Reshaping a minibinder against a bacterial ferredoxin-type protein

The target was a bacterial 4Fe-4S ferredoxin-type domain-containing protein: MKRLAAYPERCVGCESCMLTCSKTWFKEEDKELSRIRVTQGDSGYVINVCNQCGVCIDTCPTLAIGRDAQGVVRIDESKCVGCLMCAGFCPTESMFTADNKEKPFKCIACGICSKICPPEALVLEQD

The starting binder had 63 residues: HRRIEFRLMVRVASRYFGIPEEEIERLVERFYRERGRRLKRAELIRRVVRFLRERYPDRAPPA

A model of the two together, with the target as the first chain:
Amino acid sequence: MKRLAAYPERCVGCESCMLTCSKTWFKEEDKELSRIRVTQGDSGYVINVCNQCGVCIDTCPTLAIGRDAQGVVRIDESKCVGCLMCAGFCPTESMFTADNKEKPFKCIACGICSKICPPEALVLEQD
Amino acid sequence: HRRIEFRLMVRVASRYFGIPEEEIERLVERFYRERGRRLKRAELIRRVVRFLRERYPDRAPPA
């Protein structure tokens, strides 16, 4: 199963991953539109990104959420009605929302951010 | 709108926790009646889910 793995102890806080992610998928460099959240904690950085656990599949009332052939959890936007149950039930709170977006969004393990993270705090993994 | 959102929460939470809808409804109705307009929808849902996880600690599926 494919996922983006986070190693926050390696993170240097440059935030390029969030800006690249938001630009790629929403055409805007806005950290609030990133599918990854990097924040400064008390003694280092905290990285929040979907681990592909699939709880959202079970909470979606319109059956808009499923797994692709690589095990990545994906939202079918043609079926999603923007009810946000998946965001509220997400055990890691990594199904994100934004005021100017009707529908929630999450990491789909595309790997773009891992390619621009020199300290390898974000690594695309398959198992 | 609020009736639909409330009914969706009851249905989803009942399925998620394995608790009858009637029991879920009694526990969460107040969240939807008393807190709706100032609280964003996702945050309301998170608060309800947190409450239910504390109420039913052995029922939440593993992450």

The site centred on the target's hydrophobic Leu84, Met85 and Phe89, with Val55, Thr59, Pro61 and Pro91 nearby. The binder's first helix met it through Leu8, Met9, Val12 and Tyr16, and its third through Arg41, Ile45, Arg46, Val49 and Arg53. All structures and outcomes here were computed, and no assay stood behind any verdict. Each round made swaps in the current lead, the best binder so far, and was judged against it.

Round 1 tried p.Tyr16Leu + p.Arg46Lys, and predicted affinity fell sharply. Tyr16 had spanned the target's Val55, Thr59 and Phe89, whereas the shorter leucine reached only Phe89. Lys46 kept arginine's contact with target Gly88, but the binder's Arg53 lost its hydrogen bond to the target's Phe89 backbone. The starting design remained the lead.

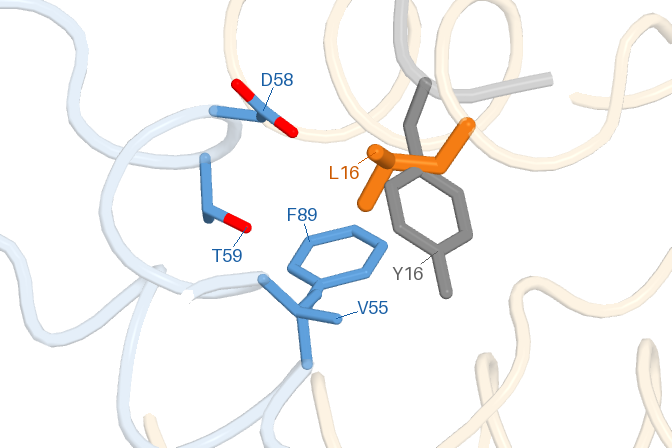
The p.Tyr16Leu swap beside target Val55, Asp58, Thr59 and Phe89, with the old side chain gray, the new one orange and target residues blue. Here and below, any dashes link polar atoms that lie close in one sampled model; the description keeps to bonds found in a majority of the models.

Round 2, p.Glu5His + p.Tyr16Leu, was predicted to be strongly deleterious. His5, like the glutamate, only grazed target Met85. Leu16 traded target Val55 for Asp58, while the binder's Val12 and Ile45 let go of target Met85 and Leu84, respectively. Thinner hydrophobic coverage may explain the loss.

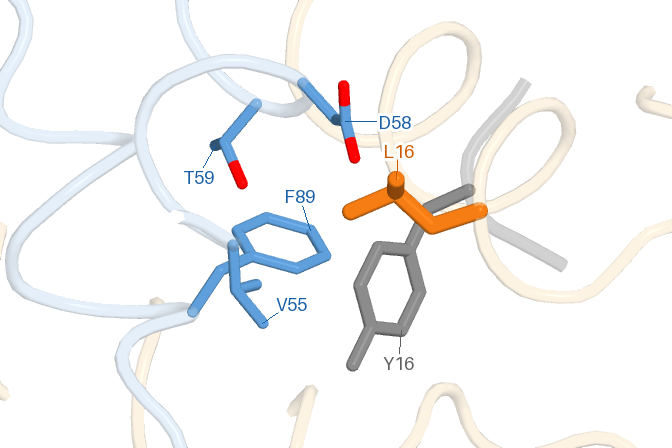
The p.Tyr16Leu swap with target Val55, Asp58, Thr59 and Phe89.

In round 3, p.Ala13Phe + p.Arg53Gln gave what was expected to be a much weaker binder. The new ring at 13 lay against target Met85 and Phe89, but Gln53 lost arginine's backbone hydrogen bond, and contacts with target Val55 and Pro91 disappeared. Added hydrophobic contact did not guarantee a gain.

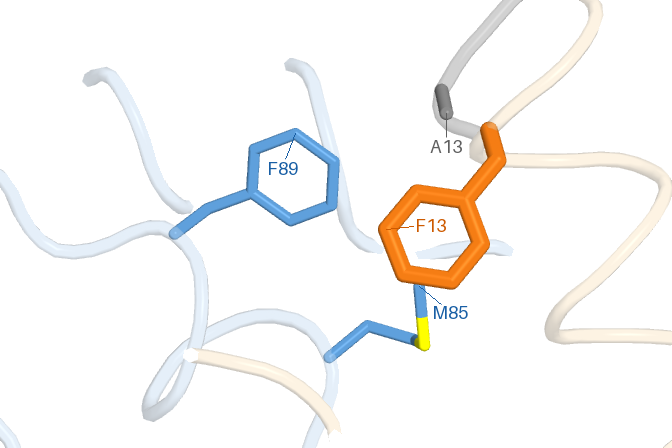
The p.Ala13Phe swap with target Met85 and Phe89.

Round 4 combined p.Met9Val + p.Tyr16Gln + p.Phe17Arg + p.Ala42Lys and was predicted to diminish binding greatly. The binder could not be placed reliably, so its new contacts were unknown. Shortening Met9 and putting polar or charged groups at 16 and 17 plausibly stripped cover from target Phe89.

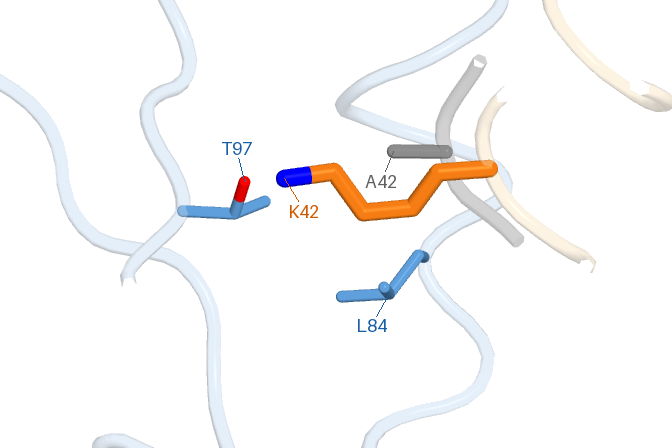
The p.Ala42Lys swap, laid onto the earlier pose, with target Leu84 and Thr97.

With p.Glu5Tyr + p.Lys40Thr + p.Arg53Phe + p.Ala63Phe in round 5, predicted affinity dropped steeply. The binding arrangement was again uncertain. The swaps removed the side chains that had formed a salt bridge to target Asp99 (Lys40) and a backbone hydrogen bond (Arg53), though no single cause could be identified.

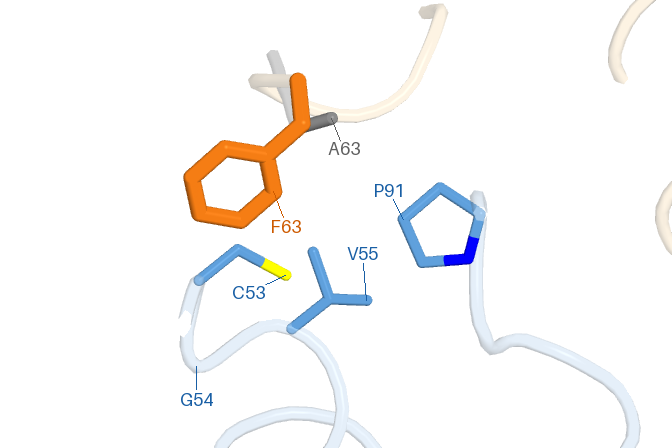
The p.Ala63Phe swap, laid onto the earlier pose, with target Cys53, Gly54, Val55 and Pro91.

Round 6, p.Leu8Met + p.Phe17Met + p.Ala42Ile + p.Arg46Met, was predicted to be deleterious. Met17 met target Phe89, Ile42 reached target Leu84 and Ala87, and Met46 moved from target Gly88 to Glu93. However, Met8 lost leucine's contact with target Met85, and the binder's Val12 and Ile45 left target Phe89. Central losses apparently outweighed the gains.

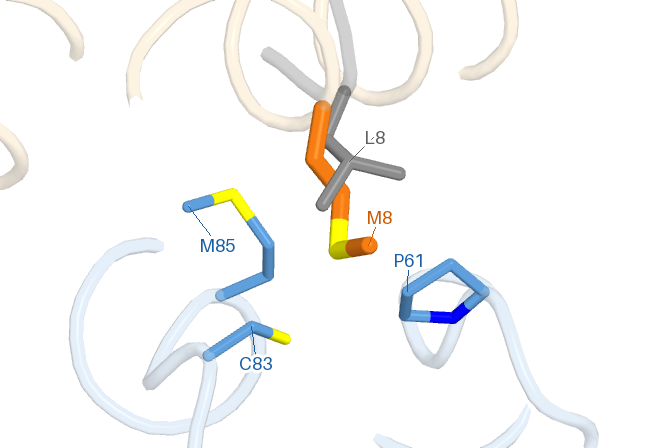
The p.Leu8Met swap with target Pro61, Cys83 and Met85.

Round 7 introduced p.Tyr16Arg + p.Ala42Ser + p.Ile45Leu + p.Val49Leu, and the result was expected to bind far more weakly. The binder shifted on the site. Arg16 hydrogen-bonded to target Thr59 and Ser42 stayed marginal. Leu49 now touched target Gly88 as well as Phe89, while Leu45 lost both, suggesting that the third helix sat less well.

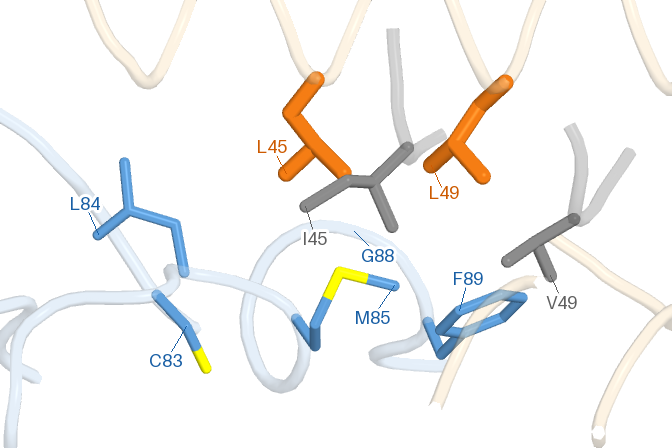
The p.Ile45Leu and p.Val49Leu swaps with target Leu84, Met85, Gly88 and Phe89.

Predicted affinity fell heavily in round 8, with p.Leu8Tyr + p.Val12His + p.Arg46His + p.Val49Ile. The pose moved: Tyr8 left target Pro61 and Met85 for Val81, and His12 gave up target Thr59 and Phe89. His46 and Ile49 added contacts with target Glu93 and Gly88, respectively. Bulky, partly polar rings at 8 and 12 may have fitted poorly where aliphatic side chains had been.

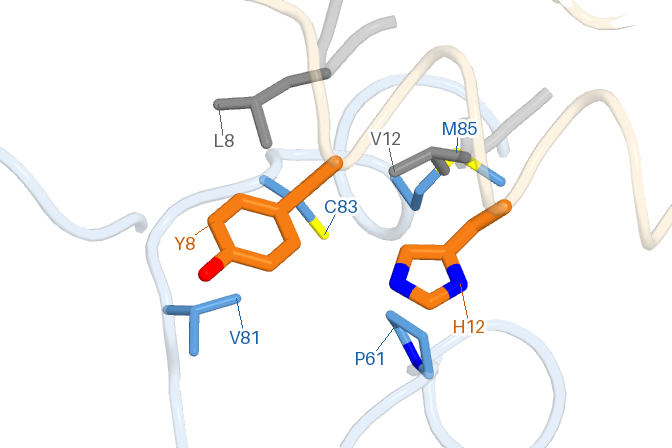
The p.Val12His and p.Leu8Tyr swaps, with the old binder laid onto the new pose, beside target Pro61, Val81, Cys83 and Met85.

Round 9, p.Glu5Trp + p.Ala13Gln, was predicted to diminish binding. Trp5 rested against target Cys83 and Met85 and hydrogen-bonded to the Cys83 backbone, while Gln13 reached target Phe89. Yet the binder's Arg41 and Arg53 lost their backbone hydrogen bonds to target Gly82 and Phe89, which probably cost more.

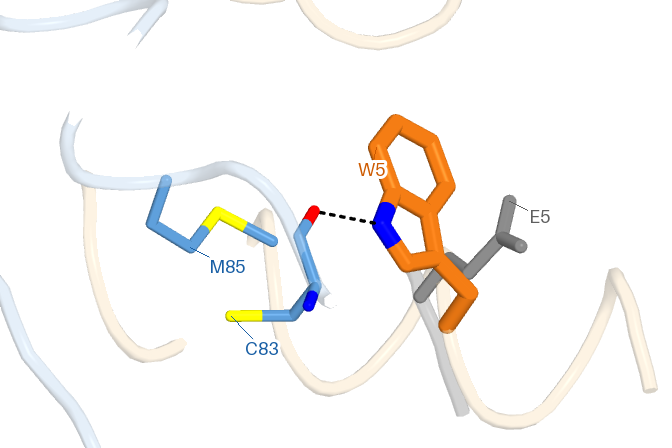
The p.Glu5Trp swap with target Cys83 and Met85.

Round 10 brought together p.Val12Ile + p.Tyr16Leu + p.Arg46Lys + p.Phe51Leu, and predicted affinity rose. Ile12 kept valine's partners, target Thr59, Met85 and Phe89. Leu16 touched target Asp58 and Phe89, and Lys46 added target Ala87. The binder's Arg15 gained a hydrogen bond to the target's Thr59 backbone, and its Pro61 met target Val55. All four swaps entered the new lead.

Since two of them had lost in round 1, the difference lay in Ile12, Leu51 or both. Isoleucine's extra carbon may have filled the site better, while position 51 had no lasting target contact and could presumably act only indirectly.

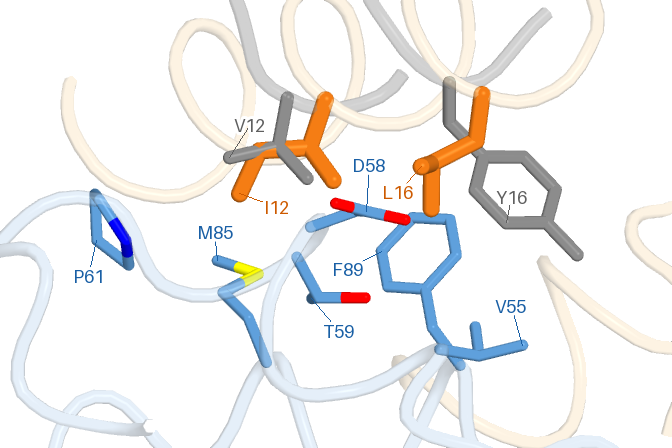
The p.Val12Ile and p.Tyr16Leu swaps with target Asp58, Thr59, Met85 and Phe89.

Round 11, p.Ile12Val + p.Lys40Arg + p.Ile45Val + p.Lys46Arg, was predicted to be highly deleterious. Arg40 preserved the salt bridge to target Asp99 and Val45 kept isoleucine's partners, but Val12 lost target Met85 and Arg46 lost target Ala87. The binder's Arg53 also dropped its backbone hydrogen bond. Together, these conservative swaps seemed to loosen the fit.

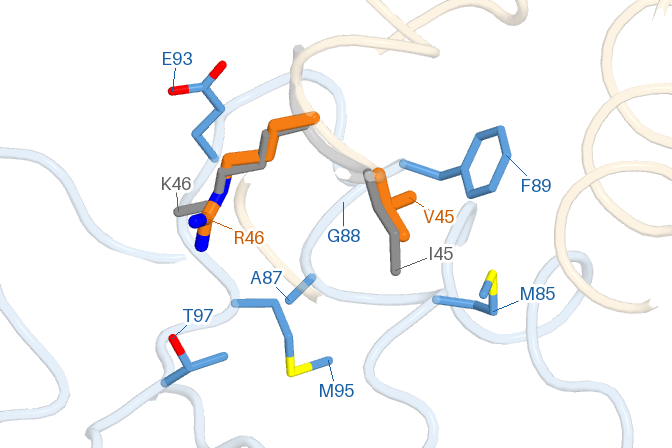
The p.Ile45Val and p.Lys46Arg swaps with target Met85, Ala87, Gly88 and Phe89.

For p.Arg53Trp + p.Ala63Met in round 12, the expectation was a far weaker binder. Both new side chains leaned on target Pro91, but tryptophan did not reproduce arginine's hydrogen bond to the target's Phe89 backbone. The binder's Arg15 lost its bond too. Hydrophobic bulk here appeared a poor exchange for polar anchoring.

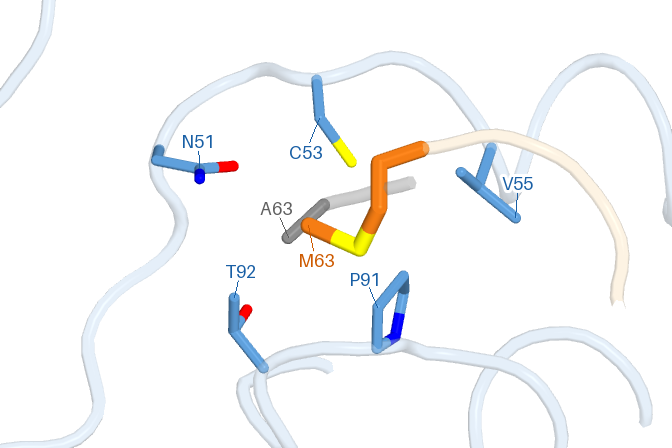
The p.Ala63Met swap with target Val55, Pro91 and Thr92.

Round 13 tested p.Leu16Trp + p.Phe17Leu + p.Ala42Gln + p.Arg53Phe, and predicted affinity plunged. No dependable placement emerged to explain why. Three of these positions had bordered target Phe89, and phenylalanine at 53 had no side-chain donor for the backbone there.

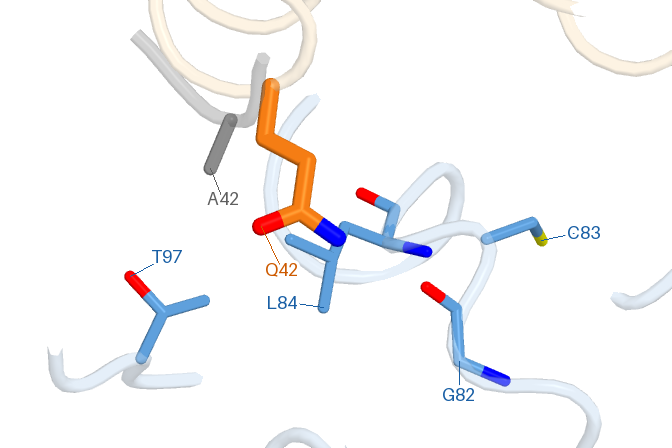
The p.Ala42Gln swap, laid onto the earlier pose, with target Gly82, Cys83, Leu84 and Thr97.

Round 14, p.Ala13Gly + p.Val49Gly, was predicted to boost binding. Both positions had contacted target Phe89, and as glycines they hardly met the target. Instead, the binder's Phe17 engaged target Phe89, its Ile45 regained target Leu84, and its Lys46 hydrogen-bonded to target Thr97, although its Met9 left Phe89. Glycine usually destabilizes helices, but here it may have made room for the target's ring and let the helices settle closer. Both swaps were carried forward.

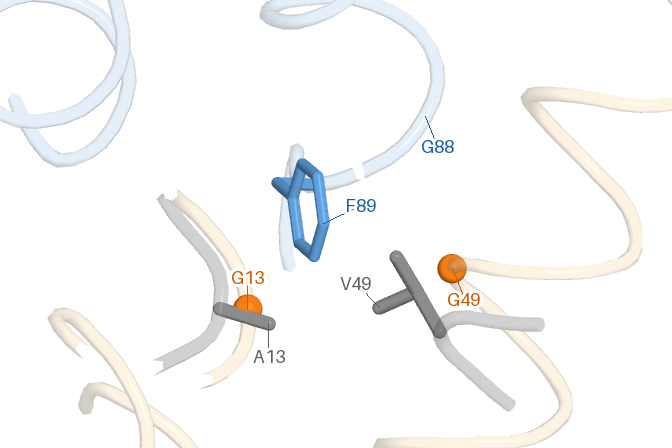
The p.Val49Gly and p.Ala13Gly swaps with target Gly88 and Phe89.

In round 15, p.Ile12Met + p.Arg15Lys + p.Leu16Met + p.Ile45Leu lowered predicted affinity. Lys15 kept the hydrogen bond arginine now made to the target's Asp58 backbone, and Leu45 kept isoleucine's partners. Met12 lost target Met85, however, and Met16 lost target Phe89. Flexible methionines perhaps filled these spaces less snugly than branched side chains.

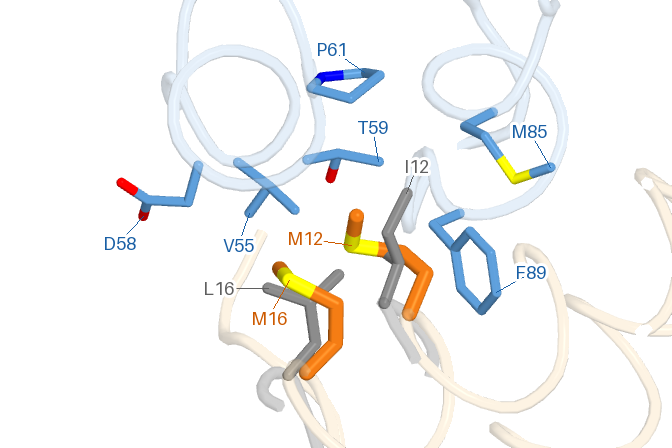
The p.Ile12Met and p.Leu16Met swaps with target Asp58, Thr59, Met85 and Phe89.

Round 16, p.Val48Ala + p.Arg59Asn, was predicted to be neutral. Neither position held a persistent target contact before or after, consistent with so little change. The current lead stayed.

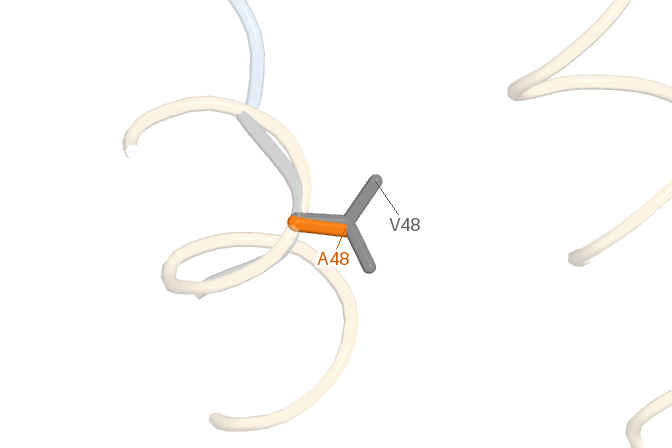
The p.Val48Ala swap, with no target residue near enough to be drawn.

The best design was that of round 14, expected to be a much stronger binder than the start. It carried p.Val12Ile + p.Ala13Gly + p.Tyr16Leu + p.Arg46Lys + p.Val49Gly + p.Phe51Leu: HRRIEFRLMVRIGSRLFGIPEEEIERLVERFYRERGRRLKRAELIKRVGRLLRERYPDRAPPA

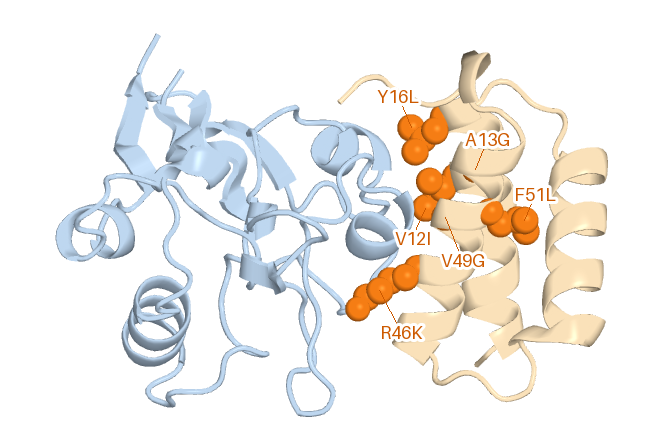
The final complex, with the target pale blue, the binder pale orange and side chains that differ from the start as orange spheres.

For this target, the predictions favored a closely fitted hydrophobic centre. The binder's Leu8, Met9, Ile12 and Ile45 covered target Met85, while its Ile12, Leu16, Phe17 and Leu52 surrounded target Phe89. Branched aliphatic side chains suited positions 8, 12 and 45, and glycine suited 13 and 49 as a pair. Leucine at 16 won only alongside Ile12 and Leu51.

Around that centre, the predictions favored long, positively charged hydrogen-bond donors. The binder's Arg15 bonded to the target backbone at Asp58, Arg41 at Gly82 and Cys83, and Arg53 at Gly88 and Cys90. Its Lys46 bonded to target Thr97, and its Arg50 and Arg53 formed salt bridges with target Glu93.

The changes to avoid, by these predictions, were replacing the binder's Arg53 or Ile45, enlarging positions 13 or 49, and putting polar side chains at 12 or 16. Because swaps always came in groups, these were recurring patterns or hints rather than isolated effects.